# A nanobody against a nuclear transport factor 2 family protein

The binder covers a surface where a helix lies beside a set of strands, with hydrophobic side chains between them and charged ones around the rim. The target is a nuclear transport factor 2 family protein from Cyclobacteriaceae.

Target sequence: MNQTQKQIASDFSLGNFAEVFEYMADNIRWEIIGEQTLEGKEMVKTHCQNIATYFQSVSTDFKIHQTIEENGKVAIIGLGEFIREGKTVSKISACDVYQFDSENKISSISSYCIEVFKTKNP

Starting nanobody: QVQLQESGGGLVQAGGSLRLSCAVSGITVSAVDLYWYRQAPGKQRELVAIIDSDGDIRYADSAKGRFTISRDNTKNTVYLQMDNLKPEDTAVYYCNAKRLLGIYWGQGTQVTVSS

Folding the sequences together gives this model.
């Protein structure tokens, strides 16, 4: 059963990467704006696995606030919270923009992540 | 872009000390969770120490009491002070920074502890 572009994009933004791997184009490009660019399905898959491991070592909560889709593009807008020892230590305003190809696979992802709150430990 | 460069490795006799540096460019060092890992030949990479973006510090059991991680925000650098070194500490030491979706590695610095 084929997933919708909106469902695929949402799963990726929520960190449900296993649900997305079959919907990645072989030449997928993931640009984490201002930080790094990942090229190719194997490199993106490996990075996703590393992120999943990192997020298991910290407590995170991500909520999607808005989804926009048009003509093979999806934008997922949300807020992420990092929680340590029961308290929120940072909040991230995120926008992920997805481009899908004619085979319903992600050909590119642009991730914009802005830290809007962060505590400092004394 | 974000780059990490380790330095300070070398050959040292057992019981000696070394101070490793991880110079960070392209991102403020207080914006990342920063990790020291090490990898001996034929073994899996293992965690040594963490200083997170909040400044909280954690050590692996093998490092407790002998190693000290610290951060200098003015030099954008994290350090690993290694005291009372043992031959089993011989490894390539890597710094690693994680922030949000970004994961960055240095090239590593060799530490060799002779008996």

Numbering is sequential along each chain, not by an antibody scheme. Every structure and effect described here comes from computational prediction, not measurement.

At the start, the binder's CDR3 reaches the hydrophobic region and the target's Glu35, while CDR1 and CDR2 meet the target's Tyr54, Arg84 and Lys118. Each variant is made from the baseline, the best design so far, and compared with it.

## Asp33Phe, Ser53Glu and Lys98Ile

In this variant, the predicted interaction with the target is weakened. Binder Asp33 had hydrogen-bonded to target Tyr54 and paired with Arg84, which phenylalanine cannot do. Ser53 had bonded to target Lys118, and Lys98 had rested on Tyr54. No reliable pose emerges to separate the swaps' effects.

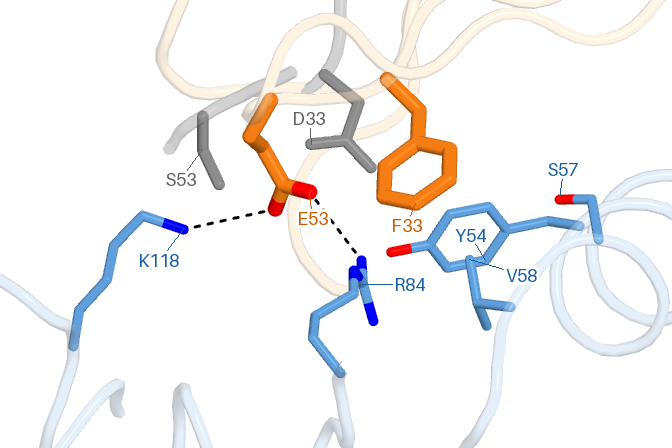
Asp33Phe and Ser53Glu near Tyr54, Arg84 and Lys118, with old side chains gray, new ones orange and target residues blue. Here and below, any dashes link polar atoms that lie close in one sampled model; the text follows the consensus of the predictions, so the two can differ.

## Ser53Thr and Arg58Tyr

When these swaps are introduced, predicted binding holds steady, and the baseline stays. Thr53 packs against target Lys118 where serine hydrogen-bonded, and the previously idle position 58 now lies against target Arg84 and Glu85. The pose shifts, and binder Asp33 trades its bonds to Tyr54 and Arg84 for Lys118, so gains and losses may cancel.

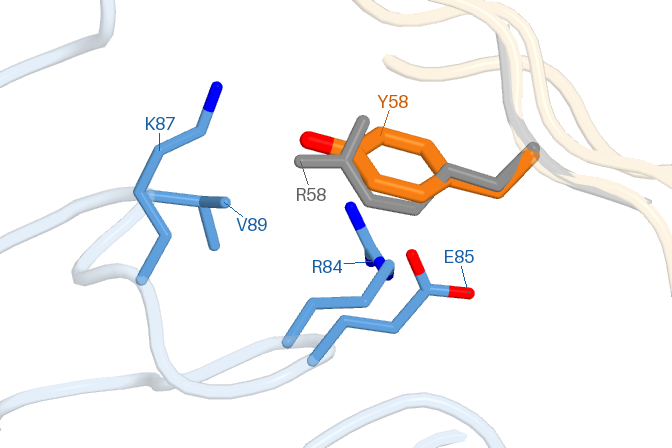
Arg58Tyr near target Arg84 and Glu85, with the old binder laid onto the new pose.

## Leu100Trp and Gly102His

Versus the baseline, this variant is predicted to bind equally well and is not kept. Trp100 retains leucine's contacts with target Phe82 and Ile92 and reaches further, including to Phe55 and Phe62. His102 adds packing on target Ile32 and Cys113. Binder Arg99 loses its salt bridge to Glu35, however, perhaps offsetting the extra burial.

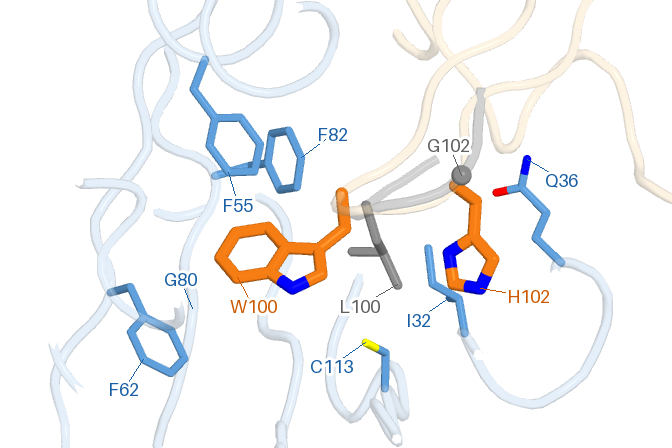
Leu100Trp and Gly102His among target Ile32, Phe55, Phe62, Phe82 and Cys113.

## Asp54Asn and Asp56Val

These swaps leave the binder's predicted potency, and the baseline, unchanged. Binder position 54 exchanges packing on target Val89 for a backbone hydrogen bond with Asn121, while Val56 finds no lasting partner. Neither acid appears essential here.

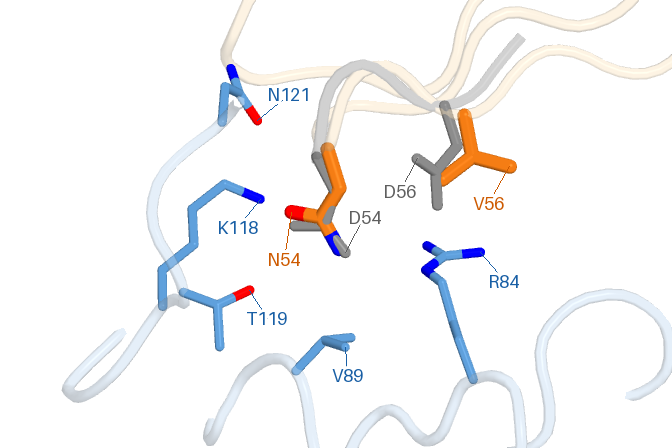
Asp54Asn and Asp56Val near target Val89, Lys118 and Asn121.

## Arg99Asn and Leu100Lys

This pair is expected to make the nanobody bind far worse, and its placement becomes uncertain. Asparagine cannot reproduce Arg99's salt bridge to target Glu35, and lysine brings a charge to where leucine met target Phe82 and Ile92. Either could be costly.

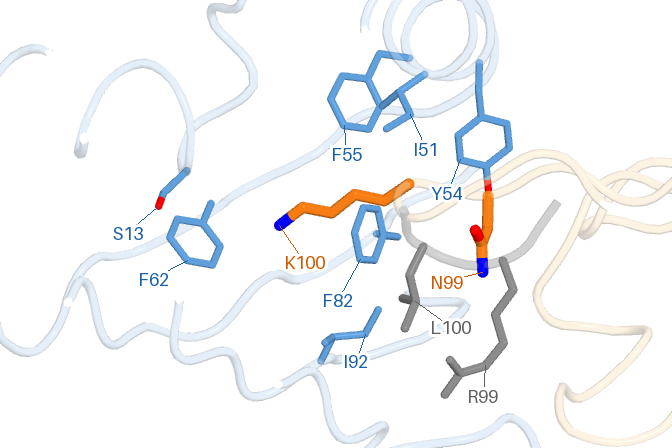
Arg99Asn and Leu100Lys near target Phe55, Phe82 and Ile92.

## Arg99Phe and Leu101Pro

By the model's reckoning, this variant is a weaker binder than the baseline, with no dependable pose. Phenylalanine removes the charge that paired with target Glu35. Proline shortens a side chain that had nestled among target Trp30, Ile32, Ile51 and Cys113, and also constrains the loop.

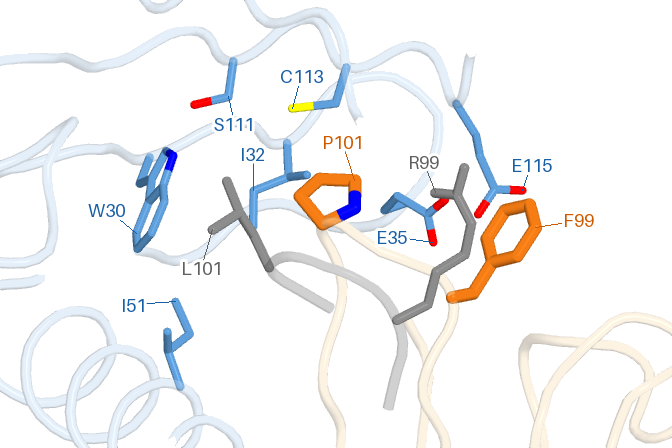
Arg99Phe and Leu101Pro near target Trp30, Ile32, Glu35 and Cys113.

## Lys98Trp and Arg99Lys

In this variant, the modelled interaction is greatly weakened, and no convincing pose is found. Tryptophan may be too bulky where Lys98 lay against target Tyr54. Lys99 keeps its charge but lacks arginine's forked hydrogen-bonding group for target Glu35.

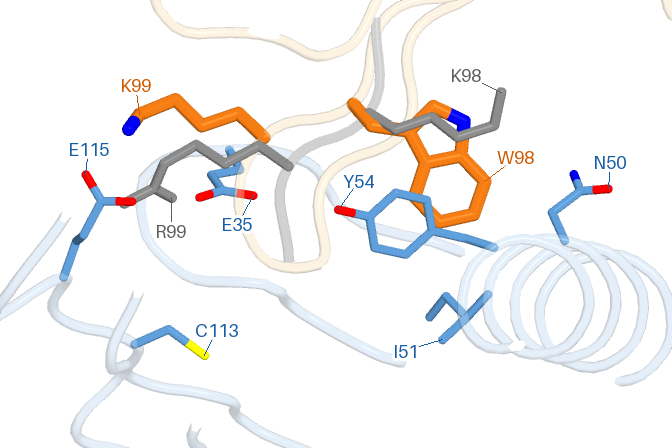
Lys98Trp and Arg99Lys near target Glu35 and Tyr54.

## Leu100His and Gly102Ala

With these swaps, predicted binding improves, and the variant becomes the baseline. His100 touches target Ile92 and Cys113, where leucine touched Phe82 and Ile92. Ala102 packs against target Glu35, which glycine only grazed, and binder Leu101 gains Phe55. The loop may be better seated, though neither swap can be credited alone.

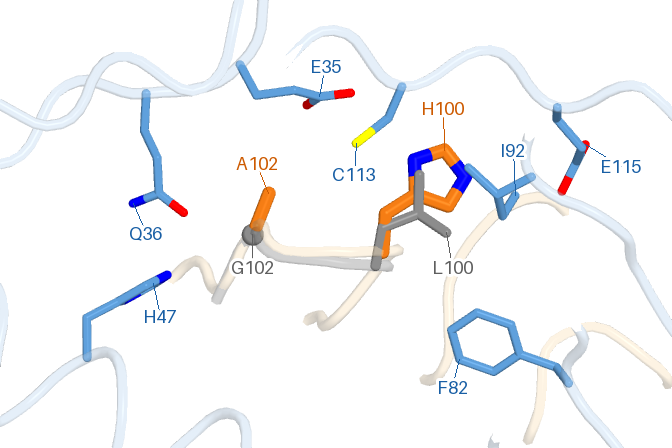
Leu100His and Gly102Ala near target Glu35, Ile92 and Cys113.

## Asp33His and Ala102Asn

Versus the new baseline, this variant is predicted to bind far worse and cannot be placed reliably. Histidine may disturb Asp33's hydrogen bond to target Tyr54, while asparagine puts a larger, polar group where alanine fitted against target Glu35.

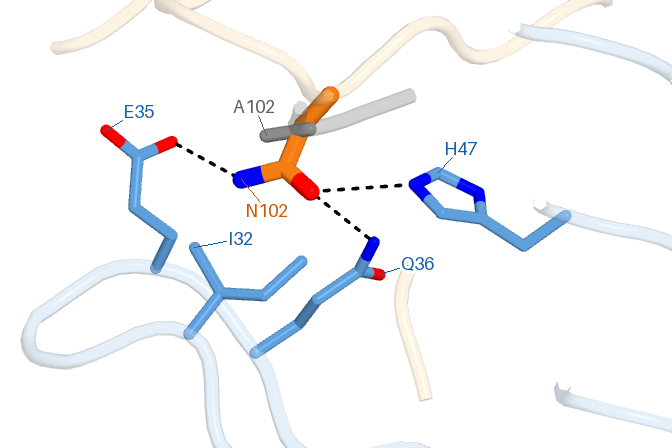
Ala102Asn near target Ile32, Glu35, Gln36 and His47.

## Asp33Ser and Ile103Thr

These swaps render the binder far less potent in the prediction, leaving its pose unresolved. Serine may be too short to reach target Tyr54 as aspartate did. Threonine offers less hydrophobic surface than Ile103, which lay against His47 and Asn50 on the target helix.

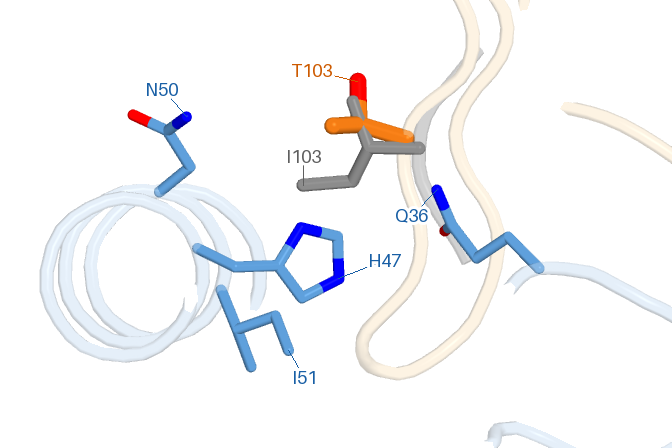
Ile103Thr near target His47, Asn50 and Ile51, with the variant laid onto the earlier design's pose.

## Asp56Pro and His100Phe

This pair is expected to make the nanobody bind better, and both swaps are carried forward. Phe100 keeps target Ile92, gives up Cys113 and adds Phe82 and Glu115; a nonpolar ring plausibly suits these largely hydrophobic surroundings. Position 56 stays clear of the target, although proline could help by stiffening CDR2. Binder Arg58 now sits near the like-charged target Arg84.

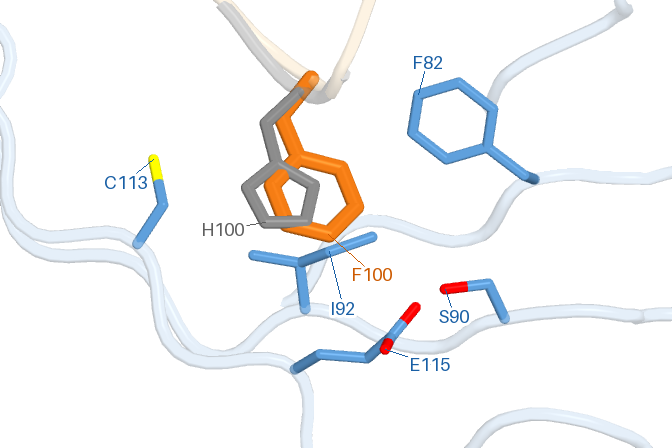
His100Phe near target Phe82, Ile92 and Glu115.

## Arg58Tyr and Lys98Val

By the model's reckoning, this variant is a far weaker binder than the baseline. Tyr58 replaces the close approach of like charges with packing on target Arg84 and Glu85, and Val98 still touches Tyr54. Yet binder Asp33 loses its bonds to Tyr54 and Arg84 and pairs with Lys118, a rearrangement that may outweigh the new packing.

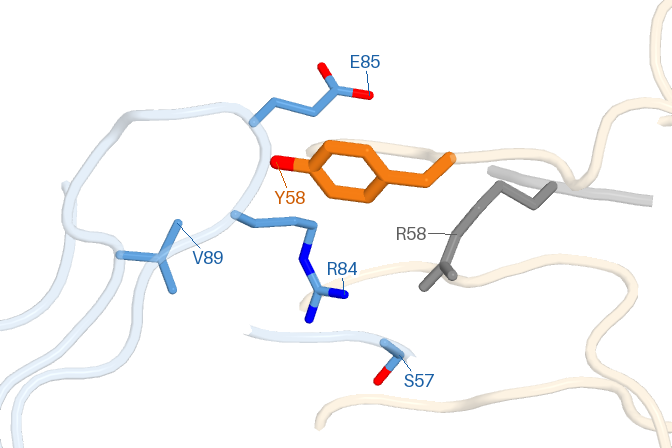
Arg58Tyr near target Arg84, Glu85 and Val89.

## Leu101Pro and Ile103Phe

In this variant, the predicted interaction is weakened. Pro101 keeps the backbone hydrogen bond with target His47 but loses Trp30, Ile51 and Phe55. Phe103 adds packing on target Tyr54, while binder Asp33 loses its hydrogen bond there. The added aromatic contact apparently fails to repay these losses.

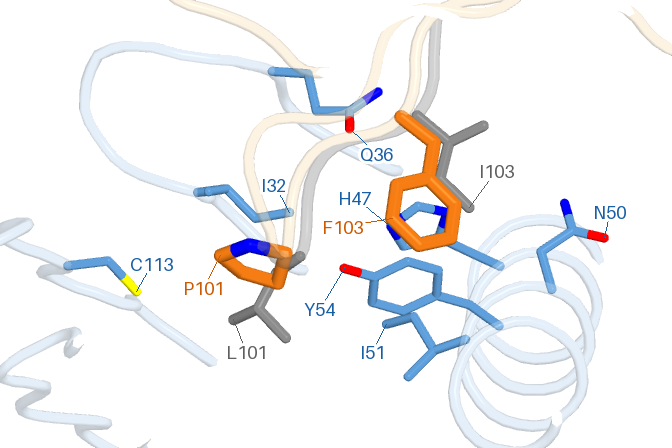
Leu101Pro and Ile103Phe near target Ile32, His47, Ile51 and Tyr54.

## Asp33Gln, Ile57Thr and Arg58Tyr

When these swaps enter the baseline, predicted binding declines. Gln33 hydrogen-bonds to target Tyr54 and Arg84 and reaches Val89, Tyr58 packs on Arg84 and Glu85, and Thr57 remains out of contact. The cost may lie in the salt bridges that binder Asp33 and Asp54 no longer make with Arg84.

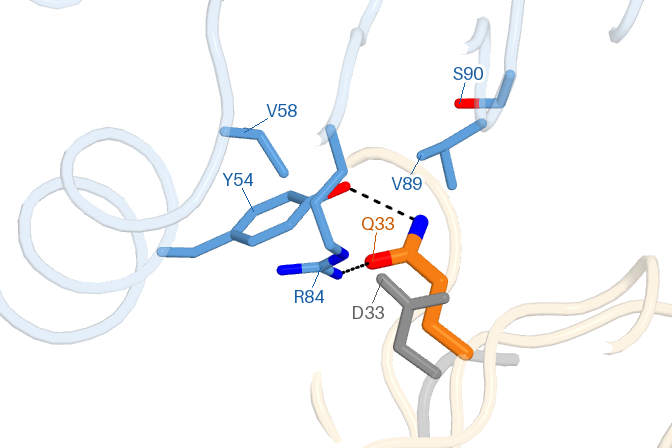
Asp33Gln near target Tyr54, Arg84 and Val89.

## Thr28Ser and Asp33Gln

Versus the baseline, this variant is predicted to bind far worse. Binder position 28 has no lasting contact before or after. Gln33 holds target Tyr54 but gives up the salt bridge to Arg84 with no new partner in return, and binder Phe100 loses Phe82.

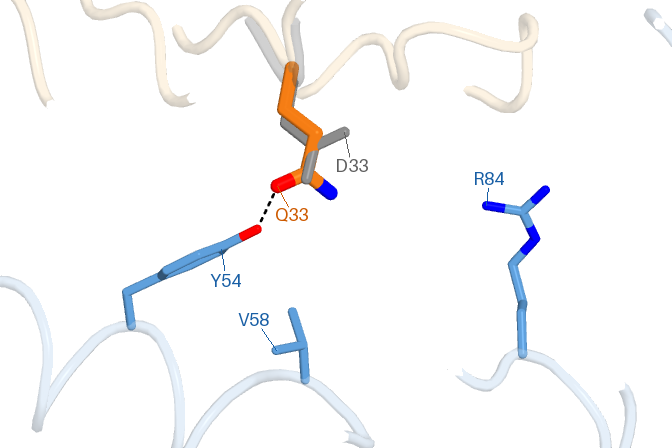
Asp33Gln near target Tyr54, Val58 and Arg84.

## Ser30Thr, Arg58Tyr and Lys98Val

These swaps render the binder far less potent in the model. Thr30 loses serine's faint touch on target Lys118. Tyr58 and Val98 pack as they did when paired before, and binder Asp33 again leaves its bonds to Tyr54 and Arg84 for Lys118. Threonine brings no evident rescue.

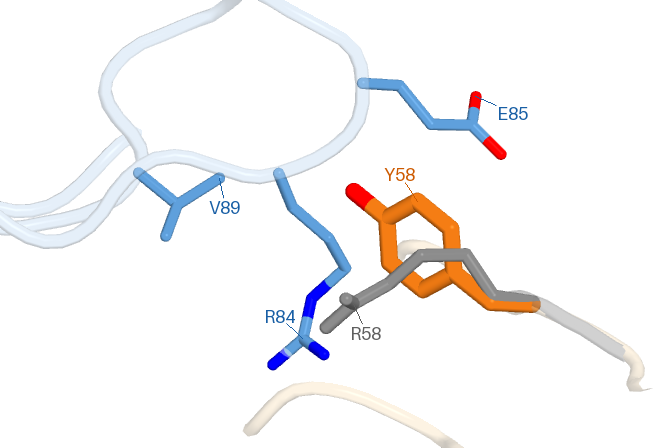
Arg58Tyr near target Arg84 and Glu85, with the old binder laid onto the new pose.

## Gly55Leu and Ile103Gln

This pair is expected to make the nanobody bind worse. Leu55 gains packing on target Arg84, but neighboring binder Asp54 loses its salt bridge there. Gln103 hydrogen-bonds to the backbone of target Asn50 while giving up Ile51, probably a poor trade for hydrophobic contact.

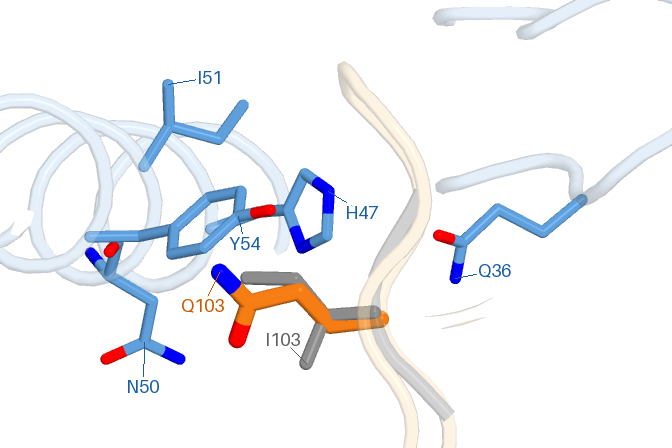
Ile103Gln near target His47, Asn50 and Ile51.

## Val32Ala, Asp33Gln and Arg58Tyr

By the model's reckoning, this variant is a weaker binder than the baseline. Binder position 32 stays away from the target. Gln33 again bonds to target Tyr54 and Arg84, and Tyr58 lies against Arg84 and Glu85, but these contacts seem not to offset the lost salt bridges from binder Asp33 and Asp54.

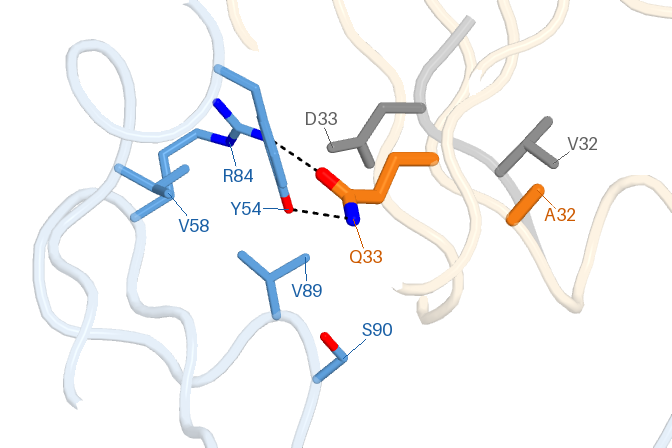
Val32Ala and Asp33Gln near target Tyr54, Arg84 and Val89.

## Asp33Gln, Arg58Tyr and Lys98Val

In this variant, the predicted interaction is strengthened, and all three swaps are kept. Gln33 hydrogen-bonds to target Tyr54 and packs on Val89, Val98 touches Tyr54, and Tyr58 covers Arg84 and Glu85. Binder Tyr35 gains hydrogen bonds to target Ser57 and Arg84.

Tyr58 and Val98 fared far worse with Asp33, so glutamine makes the difference in this setting, perhaps by holding Tyr54 where aspartate turned to Lys118. Yet the earlier Gln33 variants, all retaining Lys98, lost ground. The swaps appear to depend on one another.

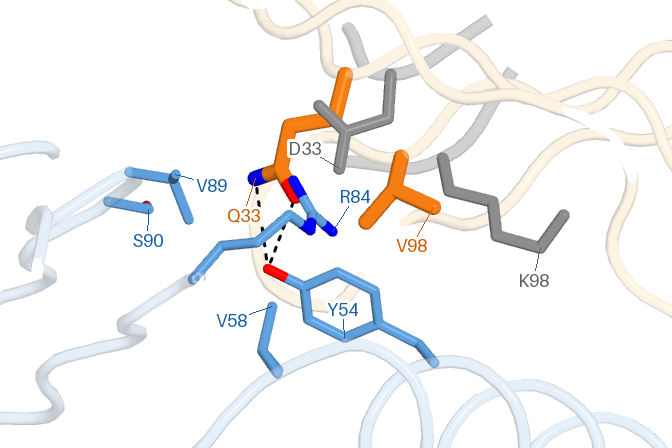
Asp33Gln and Lys98Val near target Tyr54, Arg84 and Val89.

## The resulting design

This last variant is the best overall, with a confidently modelled interface and far better predicted binding than the start. It carries Asp33Gln, Asp56Pro, Arg58Tyr, Lys98Val, Leu100Phe and Gly102Ala.

Final nanobody: QVQLQESGGGLVQAGGSLRLSCAVSGITVSAVQLYWYRQAPGKQRELVAIIDSDGPIYYADSAKGRFTISRDNTKNTVYLQMDNLKPEDTAVYYCNAVRFLAIYWGQGTQVTVSS

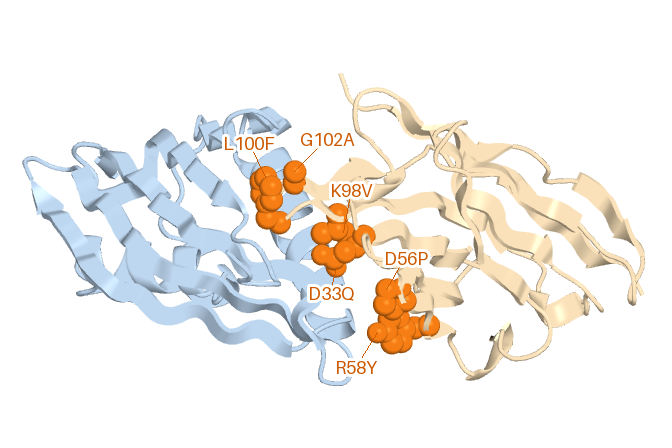
The final complex, with the target pale blue, the binder pale orange and side chains that differ from the start as orange spheres.

## What this target wants from a binder

The predictions favor a largely hydrophobic CDR3: binder Phe100 against target Ile92 and Cys113, Leu101 against Ile32 and Cys113, a small Ala102 beside Glu35, and Ile103 along the helix. Binder Arg99 supplies a salt bridge to target Glu35, and every variant replacing it fared worse, though always alongside another swap.

Around target Tyr54 and Arg84, they favor a matched set in the binder: a hydrogen-bonding Gln33, an aromatic Tyr58 and a compact Val98, supported by Tyr35 and by Asp52's salt bridge to Arg84. Installing only part of the Gln33, Tyr58 and Val98 set brought no predicted gain.

Combinations with lysine at binder position 100, proline at 101, a polar side chain at 103 or tryptophan at 98 are disfavored. Extra contacts alone are a poor guide, since they often come at the expense of existing hydrogen bonds and salt bridges.